The target is a DUF2188 domain-containing protein from an unclassified Phenylobacterium, a small bacterial domain whose family name simply marks its function as unknown. The binder is an antibody Fv, made of a heavy variable domain (H:) and a light one (L:).

The site is mostly a strand surface, running through target residues Tyr4 to Phe7, Arg9, Ile12, Thr14 to Cys17, Gly20 to Arg23, Arg49 and Leu51, with Met1, Asp3, Ser18 and Leu19 in the loops beside it. It mixes greasy and aromatic patches with three arginines.

Target sequence: MADYALFSRGQIWTLHCSLGWVRGYSTRTDALEAMTLALKGDPSAAAARLLLQDETGLVTSPPPHAFLQPG

Starting binder, heavy chain then light chain: VH: EVQLVQSGAEVKKPGESLKISCKASGYSFDYYYIGWVRQMPGKGLEWMGIIYPSSSVTRYSPSFQGQVTISADKSISTAYLQWSSLKASDTAMYYCARALFYDPYYDYWGQGTLVTVSS VL: DIQMTQSPSSLSASVGDRVTITCQASQDIIIYLNWYQQKPGKAPKLLIYDADNLHTGVPSRFSGSGSGTDFTLTISSLQPEDIATYYCQQDGGSPPWTFGQGTKVEIK

Binder residues are numbered sequentially along each chain, not by an antibody scheme. At the start, H:Phe101 and H:Tyr102 in CDR-H3 cover the middle of the site, H:Tyr33 and H:Tyr52 hold the Asp3 and Ser18 edge, and L:Tyr32 meets Arg9. Below, the parent sequence always means the best design so far.

All of this, structures and rankings alike, is computed by a structure prediction model; no experiment has tested it.

## H:Asp103→Gly

What happens if H:Asp103, in CDR-H3 near the target's Arg9, becomes glycine? The mutant is inferior by the score, so the parent sequence stays. H:Asp103 makes only a loose contact with Arg9, and the model gives glycine no reliable placement there. Glycine has no side chain to offer a polar partner to the arginine, which may be the cost.

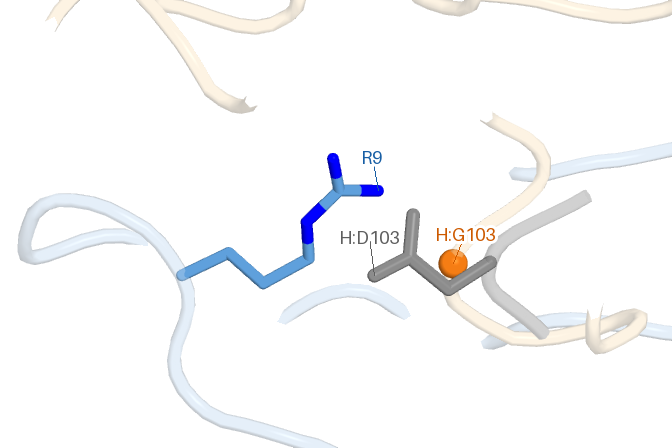
H:Asp103→Gly near target Arg9, with the old side chain in gray, the new residue in orange and the target in blue. Each close-up shows one of several predicted models, with close polar atoms joined by dashes; the text follows the consensus of the predictions, so the two can differ.

## L:Ile31→Gly

Does L:Ile31, in CDR-L1, matter enough that trimming it to glycine shows? The mutant is about level with the parent sequence by the score, which is kept. Neither isoleucine nor glycine has a lasting contact with the target, so a large change in side-chain size has little to act on at the interface.

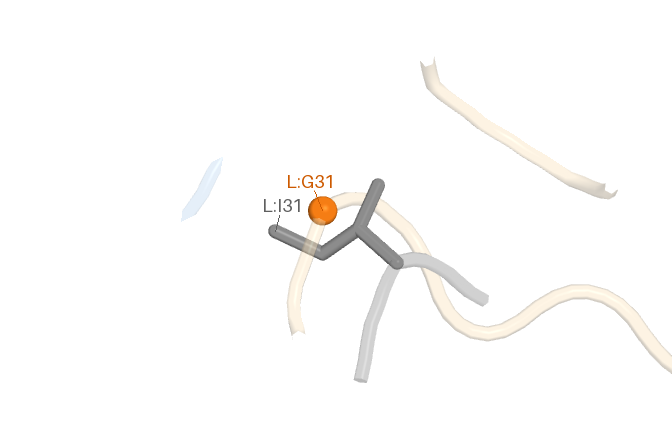
L:Ile31→Gly in CDR-L1, where no target residue is close enough to be drawn.

## L:Gly93→Leu

Can a bulky leucine replace L:Gly93, the CDR-L3 residue that grazes Val22? This mutation is predicted to leave binding about the same, and the parent sequence carries on. L:Leu93 packs against Val22 and pairs with it backbone to backbone. Elsewhere, L:Tyr32 loses its hydrogen bond to Arg9. A gain in one place and a loss in another may roughly cancel.

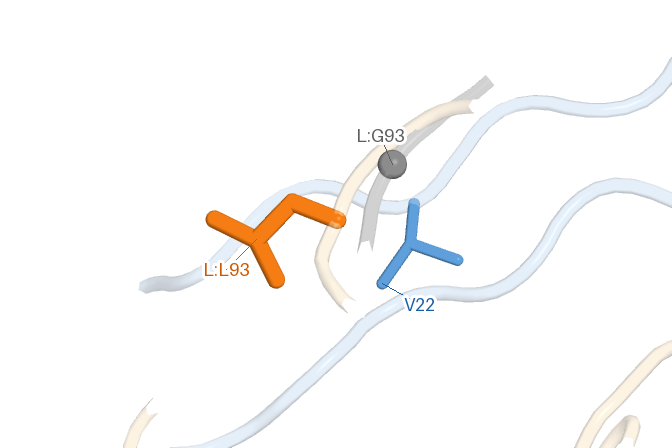
L:Gly93→Leu beside target Val22.

## H:Asp103→Ser with L:Tyr32→Phe

Now two mutations near Arg9 arrive together: H:Asp103 becomes serine, and L:Tyr32 in CDR-L1 loses its hydroxyl to become phenylalanine. How does the pair do? It is superior by the score and becomes the new parent sequence.

H:Ser103 hydrogen-bonds to Arg9, where aspartate had only a glancing contact. L:Phe32 gives up tyrosine's hydrogen bond to Arg9 but still packs against it, and also reaches Thr14. Away from both mutations, H:Asp30 forms a salt bridge with Arg49 and H:Tyr31 touches Leu51. One reading is that the polar contact with Arg9 passes from one chain to the other, but the two mutations cannot be credited separately.

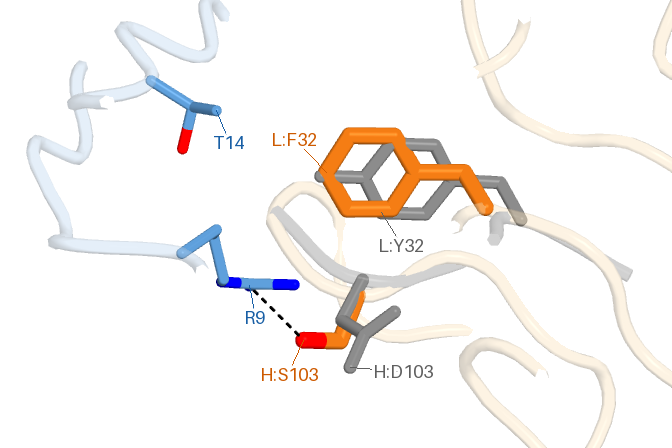
H:Asp103→Ser and L:Tyr32→Phe around target Arg9 and Thr14.

## H:Tyr102→Leu with L:Gly93→Arg

H:Tyr102, in CDR-H3, packs against Ala5, Phe7, His16 and Leu51, while its backbone hydrogen-bonds to Arg9. Can leucine stand in for it while L:Gly93 becomes arginine? This mutant is far inferior by the score, and the parent sequence stays.

The model no longer settles on a trustworthy arrangement, so there are no new contacts to read. Leucine lacks tyrosine's aromatic ring, and arginine brings positive charge to a site already holding Arg23; either could hurt, and the pair does not say which.

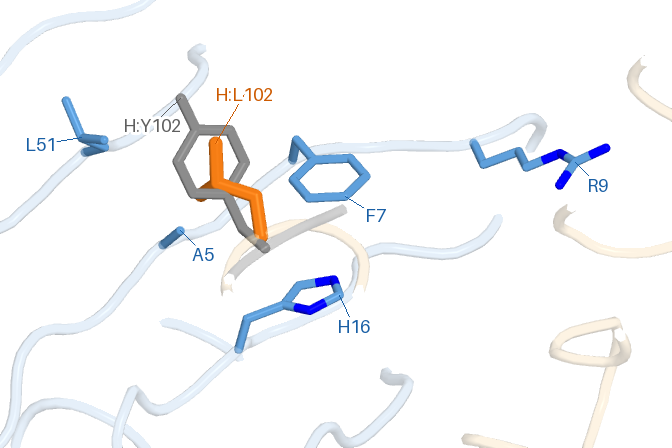
H:Tyr102→Leu against target Ala5, Phe7, Arg9, His16 and Leu51.

## H:Tyr33→Asp with L:Gly93→Gln

What if H:Tyr33 in CDR-H1, which packs on Ser18 and hydrogen-bonds to its backbone, becomes aspartate, and L:Gly93 becomes glutamine? The double mutant is predicted to impair binding severely, so nothing is carried forward.

Again the predicted complex is too uncertain to show what replaces the old contacts. Aspartate is smaller than tyrosine, charged and not aromatic, so it is a plausible culprit, though the glutamine cannot be cleared.

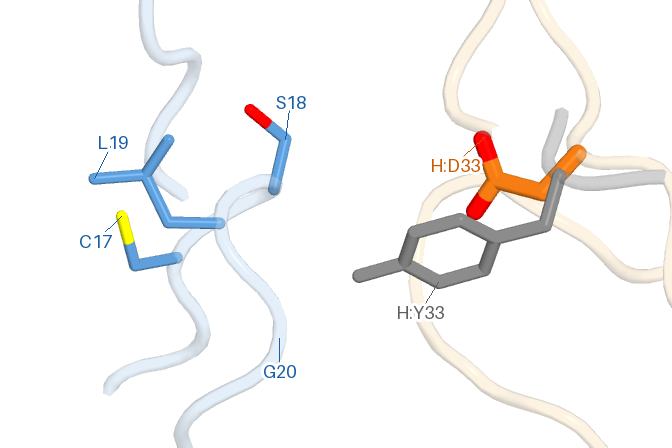
H:Tyr33→Asp laid onto the earlier design's pose, near target Cys17, Ser18, Leu19 and Gly20.

## H:Asp30→Asn with H:Tyr52→Asn

Two heavy-chain anchors change at once. H:Asp30 in CDR-H1 holds Arg49 through a salt bridge; H:Tyr52 in CDR-H2 hydrogen-bonds to Asp3 and Arg49 and packs on Asp3 and Ser18. Can asparagine serve at both? By the score the mutant is far inferior, and the parent sequence remains.

No dependable interface is predicted. Asparagine has no charge to pair with Arg49 and no ring to replace tyrosine's, so both losses may count, in unknown shares.

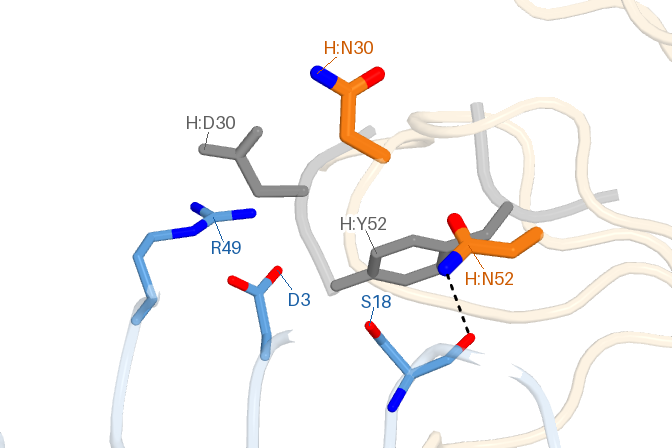
H:Asp30→Asn and H:Tyr52→Asn near target Asp3, Ser18 and Arg49.

## H:Phe101→Asp with L:Ser94→Ala

H:Phe101, in CDR-H3, lies against Asp3, Tyr4, Ala5, His16, Cys17 and Ser18. L:Ser94, in CDR-L3, only brushes Gly20, Trp21 and Val22. What follows when they become aspartate and alanine? The mutant is far inferior by the score, and the parent sequence is unchanged.

The model loses its grip on the binding arrangement. Replacing a large hydrophobic ring with a small negative charge, close to the target's own Asp3, is the likelier problem, but the pair leaves that unproven.

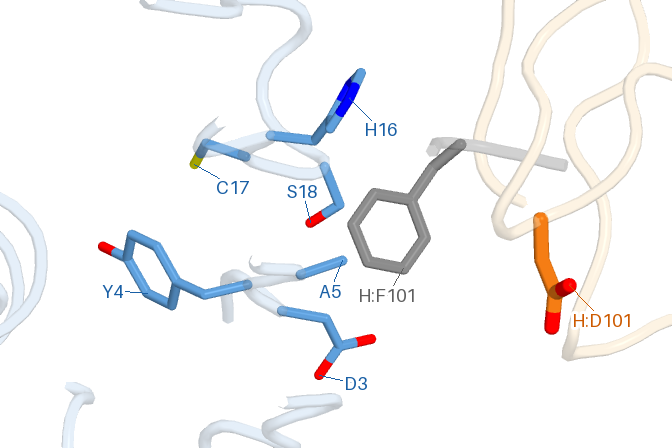
H:Phe101→Asp laid onto the earlier design's pose, near target Asp3, Tyr4, Ala5, His16, Cys17 and Ser18.

## L:Ser94→Asp

What does a negative charge do at L:94, tried alone? The mutation is predicted to improve binding, and it joins the parent sequence. Serine makes only slight contact with the Gly20 to Val22 stretch, whereas L:Asp94 forms a salt bridge with Arg23. Nearby, L:Trp97 now packs on Gly20. Opposite charges meeting at the edge of the site offer a simple explanation.

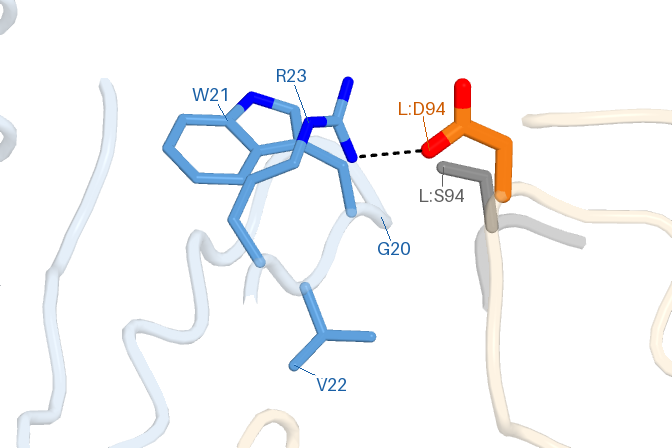
L:Ser94→Asp near target Gly20, Trp21, Val22 and Arg23.

## H:Tyr105→Asn

H:Tyr105 sits in CDR-H3 but has no lasting contact with the target. Does exchanging it for asparagine matter? The mutant is superior by the score and becomes the parent sequence.

The contacts do not explain why. Asparagine does not touch the target either; L:Asp94 gains packing on Trp21, while H:Ser103 loses its hydrogen bond to Arg9. An effect within the binder is possible, but nothing here shows one.

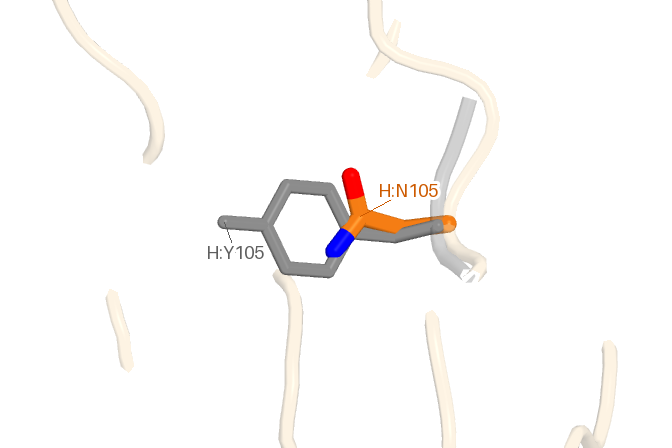
H:Tyr105→Asn in CDR-H3, where no target residue is close enough to be drawn.

## L:Gly93→Leu, in the new parent sequence

Does the earlier leucine at L:93 fare differently now that its surroundings have changed? The mutant is again about equal by the score, and the parent sequence keeps its glycine.

The backbone of L:Leu93 pairs with that of Val22 and also hydrogen-bonds to Arg23. Meanwhile L:Phe32 shifts its packing from Arg9 to Val22, and L:Asp94 loses its contact with Trp21. As before, contacts seem to be traded rather than added.

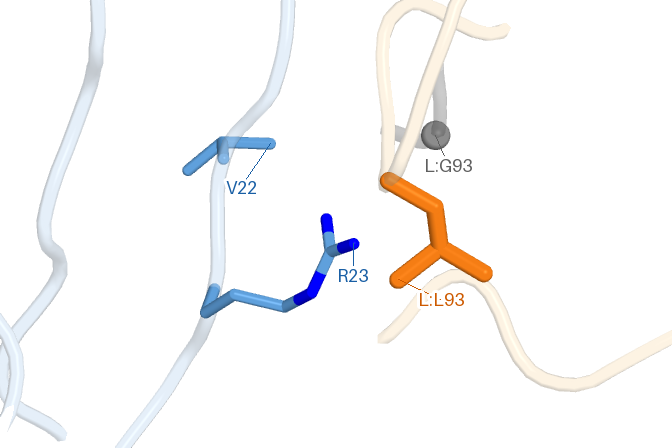
L:Gly93→Leu beside target Val22 and Arg23.

## L:Phe32→His

L:Phe32 packs on Arg9 and Thr14. Would histidine, also a ring but a smaller and more polar one, do the same job? The mutation is predicted to impair binding badly, and phenylalanine stays. L:His32 still packs on Thr14 but no longer on Arg9. A smaller, more polar ring may simply cover this spot less well.

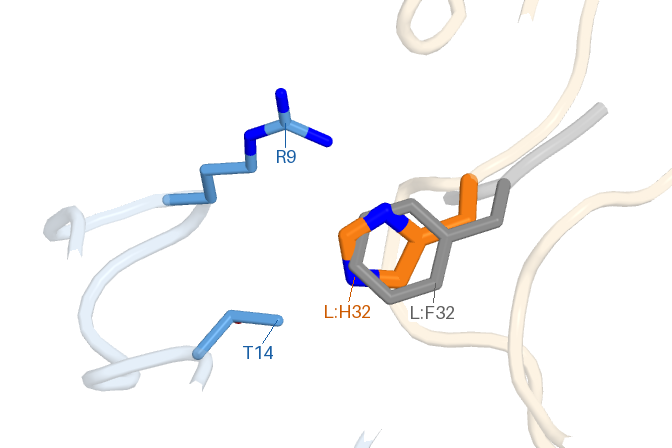
L:Phe32→His near target Arg9 and Thr14.

## H:Tyr31→Phe with L:Asp50→Glu

Here H:Tyr31 in CDR-H1 drops its hydroxyl, and L:Asp50 in CDR-L2 grows by one carbon to glutamate. Does the pair help? It is superior by the score and becomes the parent sequence.

H:Phe31 keeps its packing on Arg49 but gives up Leu51. L:Asp50 barely reaches Arg9, while L:Glu50 packs on it and forms a salt bridge. L:Phe32 also gains contact with His16. The longer acid's new charge pairing is an attractive explanation, but the mutations were not separated.

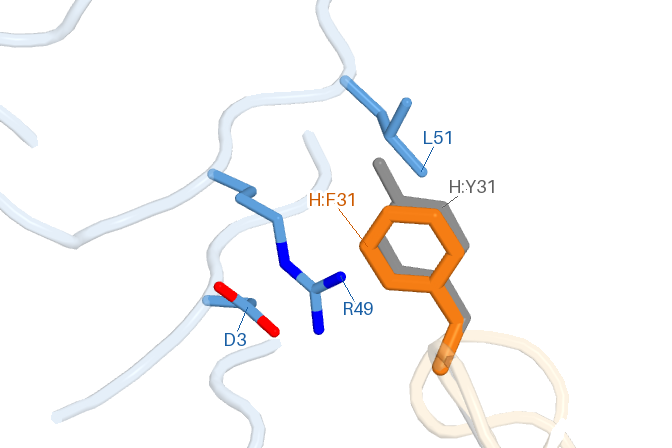
H:Tyr31→Phe near target Asp3, Arg49 and Leu51.

## H:Phe101→Leu

If the pocket around H:Phe101 mainly wants grease, is leucine enough? This mutant is far inferior by the score, and the parent sequence keeps phenylalanine.

Leucine retains packing on Asp3, Ala5, His16, Cys17 and Ser18, and its backbone hydrogen-bonds to His16; only the contact with Tyr4 disappears. That list alone hardly accounts for so large a drop. The missing aromatic ring is the plainest suspect.

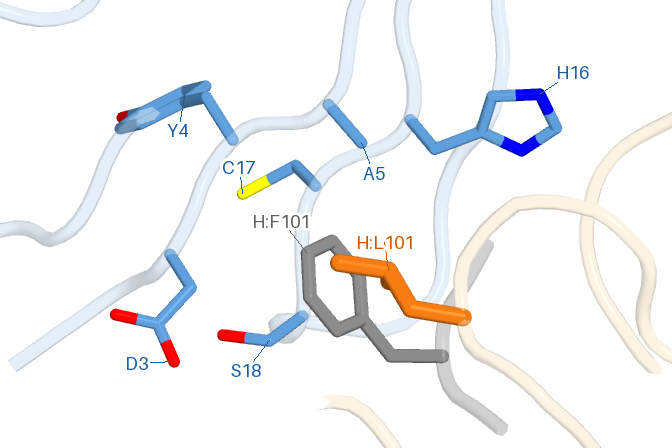
H:Phe101→Leu near target Asp3, Tyr4, Ala5, His16, Cys17 and Ser18.

## H:Phe31→Tyr with L:Asp94→Glu

Can tyrosine return at H:31 while L:Asp94 lengthens to glutamate? The double mutant is predicted to bind about as well as the parent sequence, which is retained. H:Tyr31 regains Leu51 alongside Arg49. L:Glu94 keeps the salt bridge with Arg23 and packs on Trp21. Both replacements preserve the main chemistry, an aromatic ring and a negative charge, which fits the small net effect.

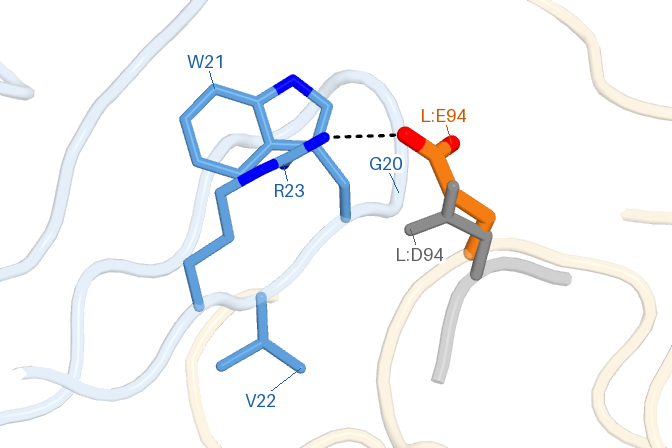
L:Asp94→Glu near target Gly20, Trp21, Val22 and Arg23.

## The final design

The best design overall is the H:Tyr31→Phe and L:Asp50→Glu mutant, which also carries H:Asp103→Ser, H:Tyr105→Asn, L:Tyr32→Phe and L:Ser94→Asp. It is far superior to the starting design by the score, and its interface is predicted with confidence.

Final binder, heavy chain then light chain: VH: EVQLVQSGAEVKKPGESLKISCKASGYSFDFYYIGWVRQMPGKGLEWMGIIYPSSSVTRYSPSFQGQVTISADKSISTAYLQWSSLKASDTAMYYCARALFYSPNYDYWGQGTLVTVSS VL: DIQMTQSPSSLSASVGDRVTITCQASQDIIIFLNWYQQKPGKAPKLLIYEADNLHTGVPSRFSGSGSGTDFTLTISSLQPEDIATYYCQQDGGDPPWTFGQGTKVEIK

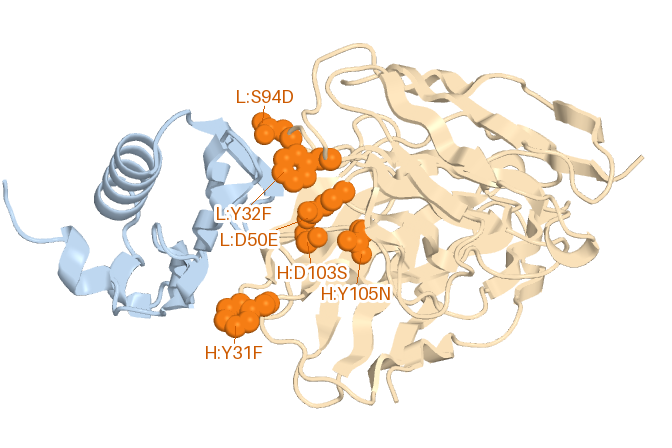
The whole final complex, with the target in pale blue, the binder in pale orange and the side chains that differ from the start as orange spheres.

## What this target wants from a binder

The predictions favor an aromatic core flanked by negative charges. H:101 carries the center and wants phenylalanine: leucine alone costs a great deal, and aspartate fails as part of a pair. L:32 also favors phenylalanine, against Arg9, Thr14 and His16; histidine alone is far worse, while the change from tyrosine helped only in company.

Tyrosine looks valuable at H:102, H:33 and H:52, given its many contacts, but each was replaced only alongside another mutation, so its individual weight remains uncertain.

The target's arginines favor acids opposite them. Aspartate at L:94 facing Arg23 has the clearest support, having helped on its own, and glutamate there seems acceptable. Glutamate at L:50 facing Arg9 and aspartate at H:30 facing Arg49 fit the same pattern, with less certainty. At H:31, either phenylalanine or tyrosine appears to serve against Arg49.

Near Arg9, H:103 favors a small polar serine over glycine, though serine was tested only in a pair. Asparagine at H:105 helps for reasons the contacts do not reveal. L:31 tolerates glycine and L:93 tolerates leucine, so neither looks like a place to gain much.

What to avoid, on these predictions, is putting a small or charged side chain where the aromatic core packs, or giving up an acid that pairs with an arginine.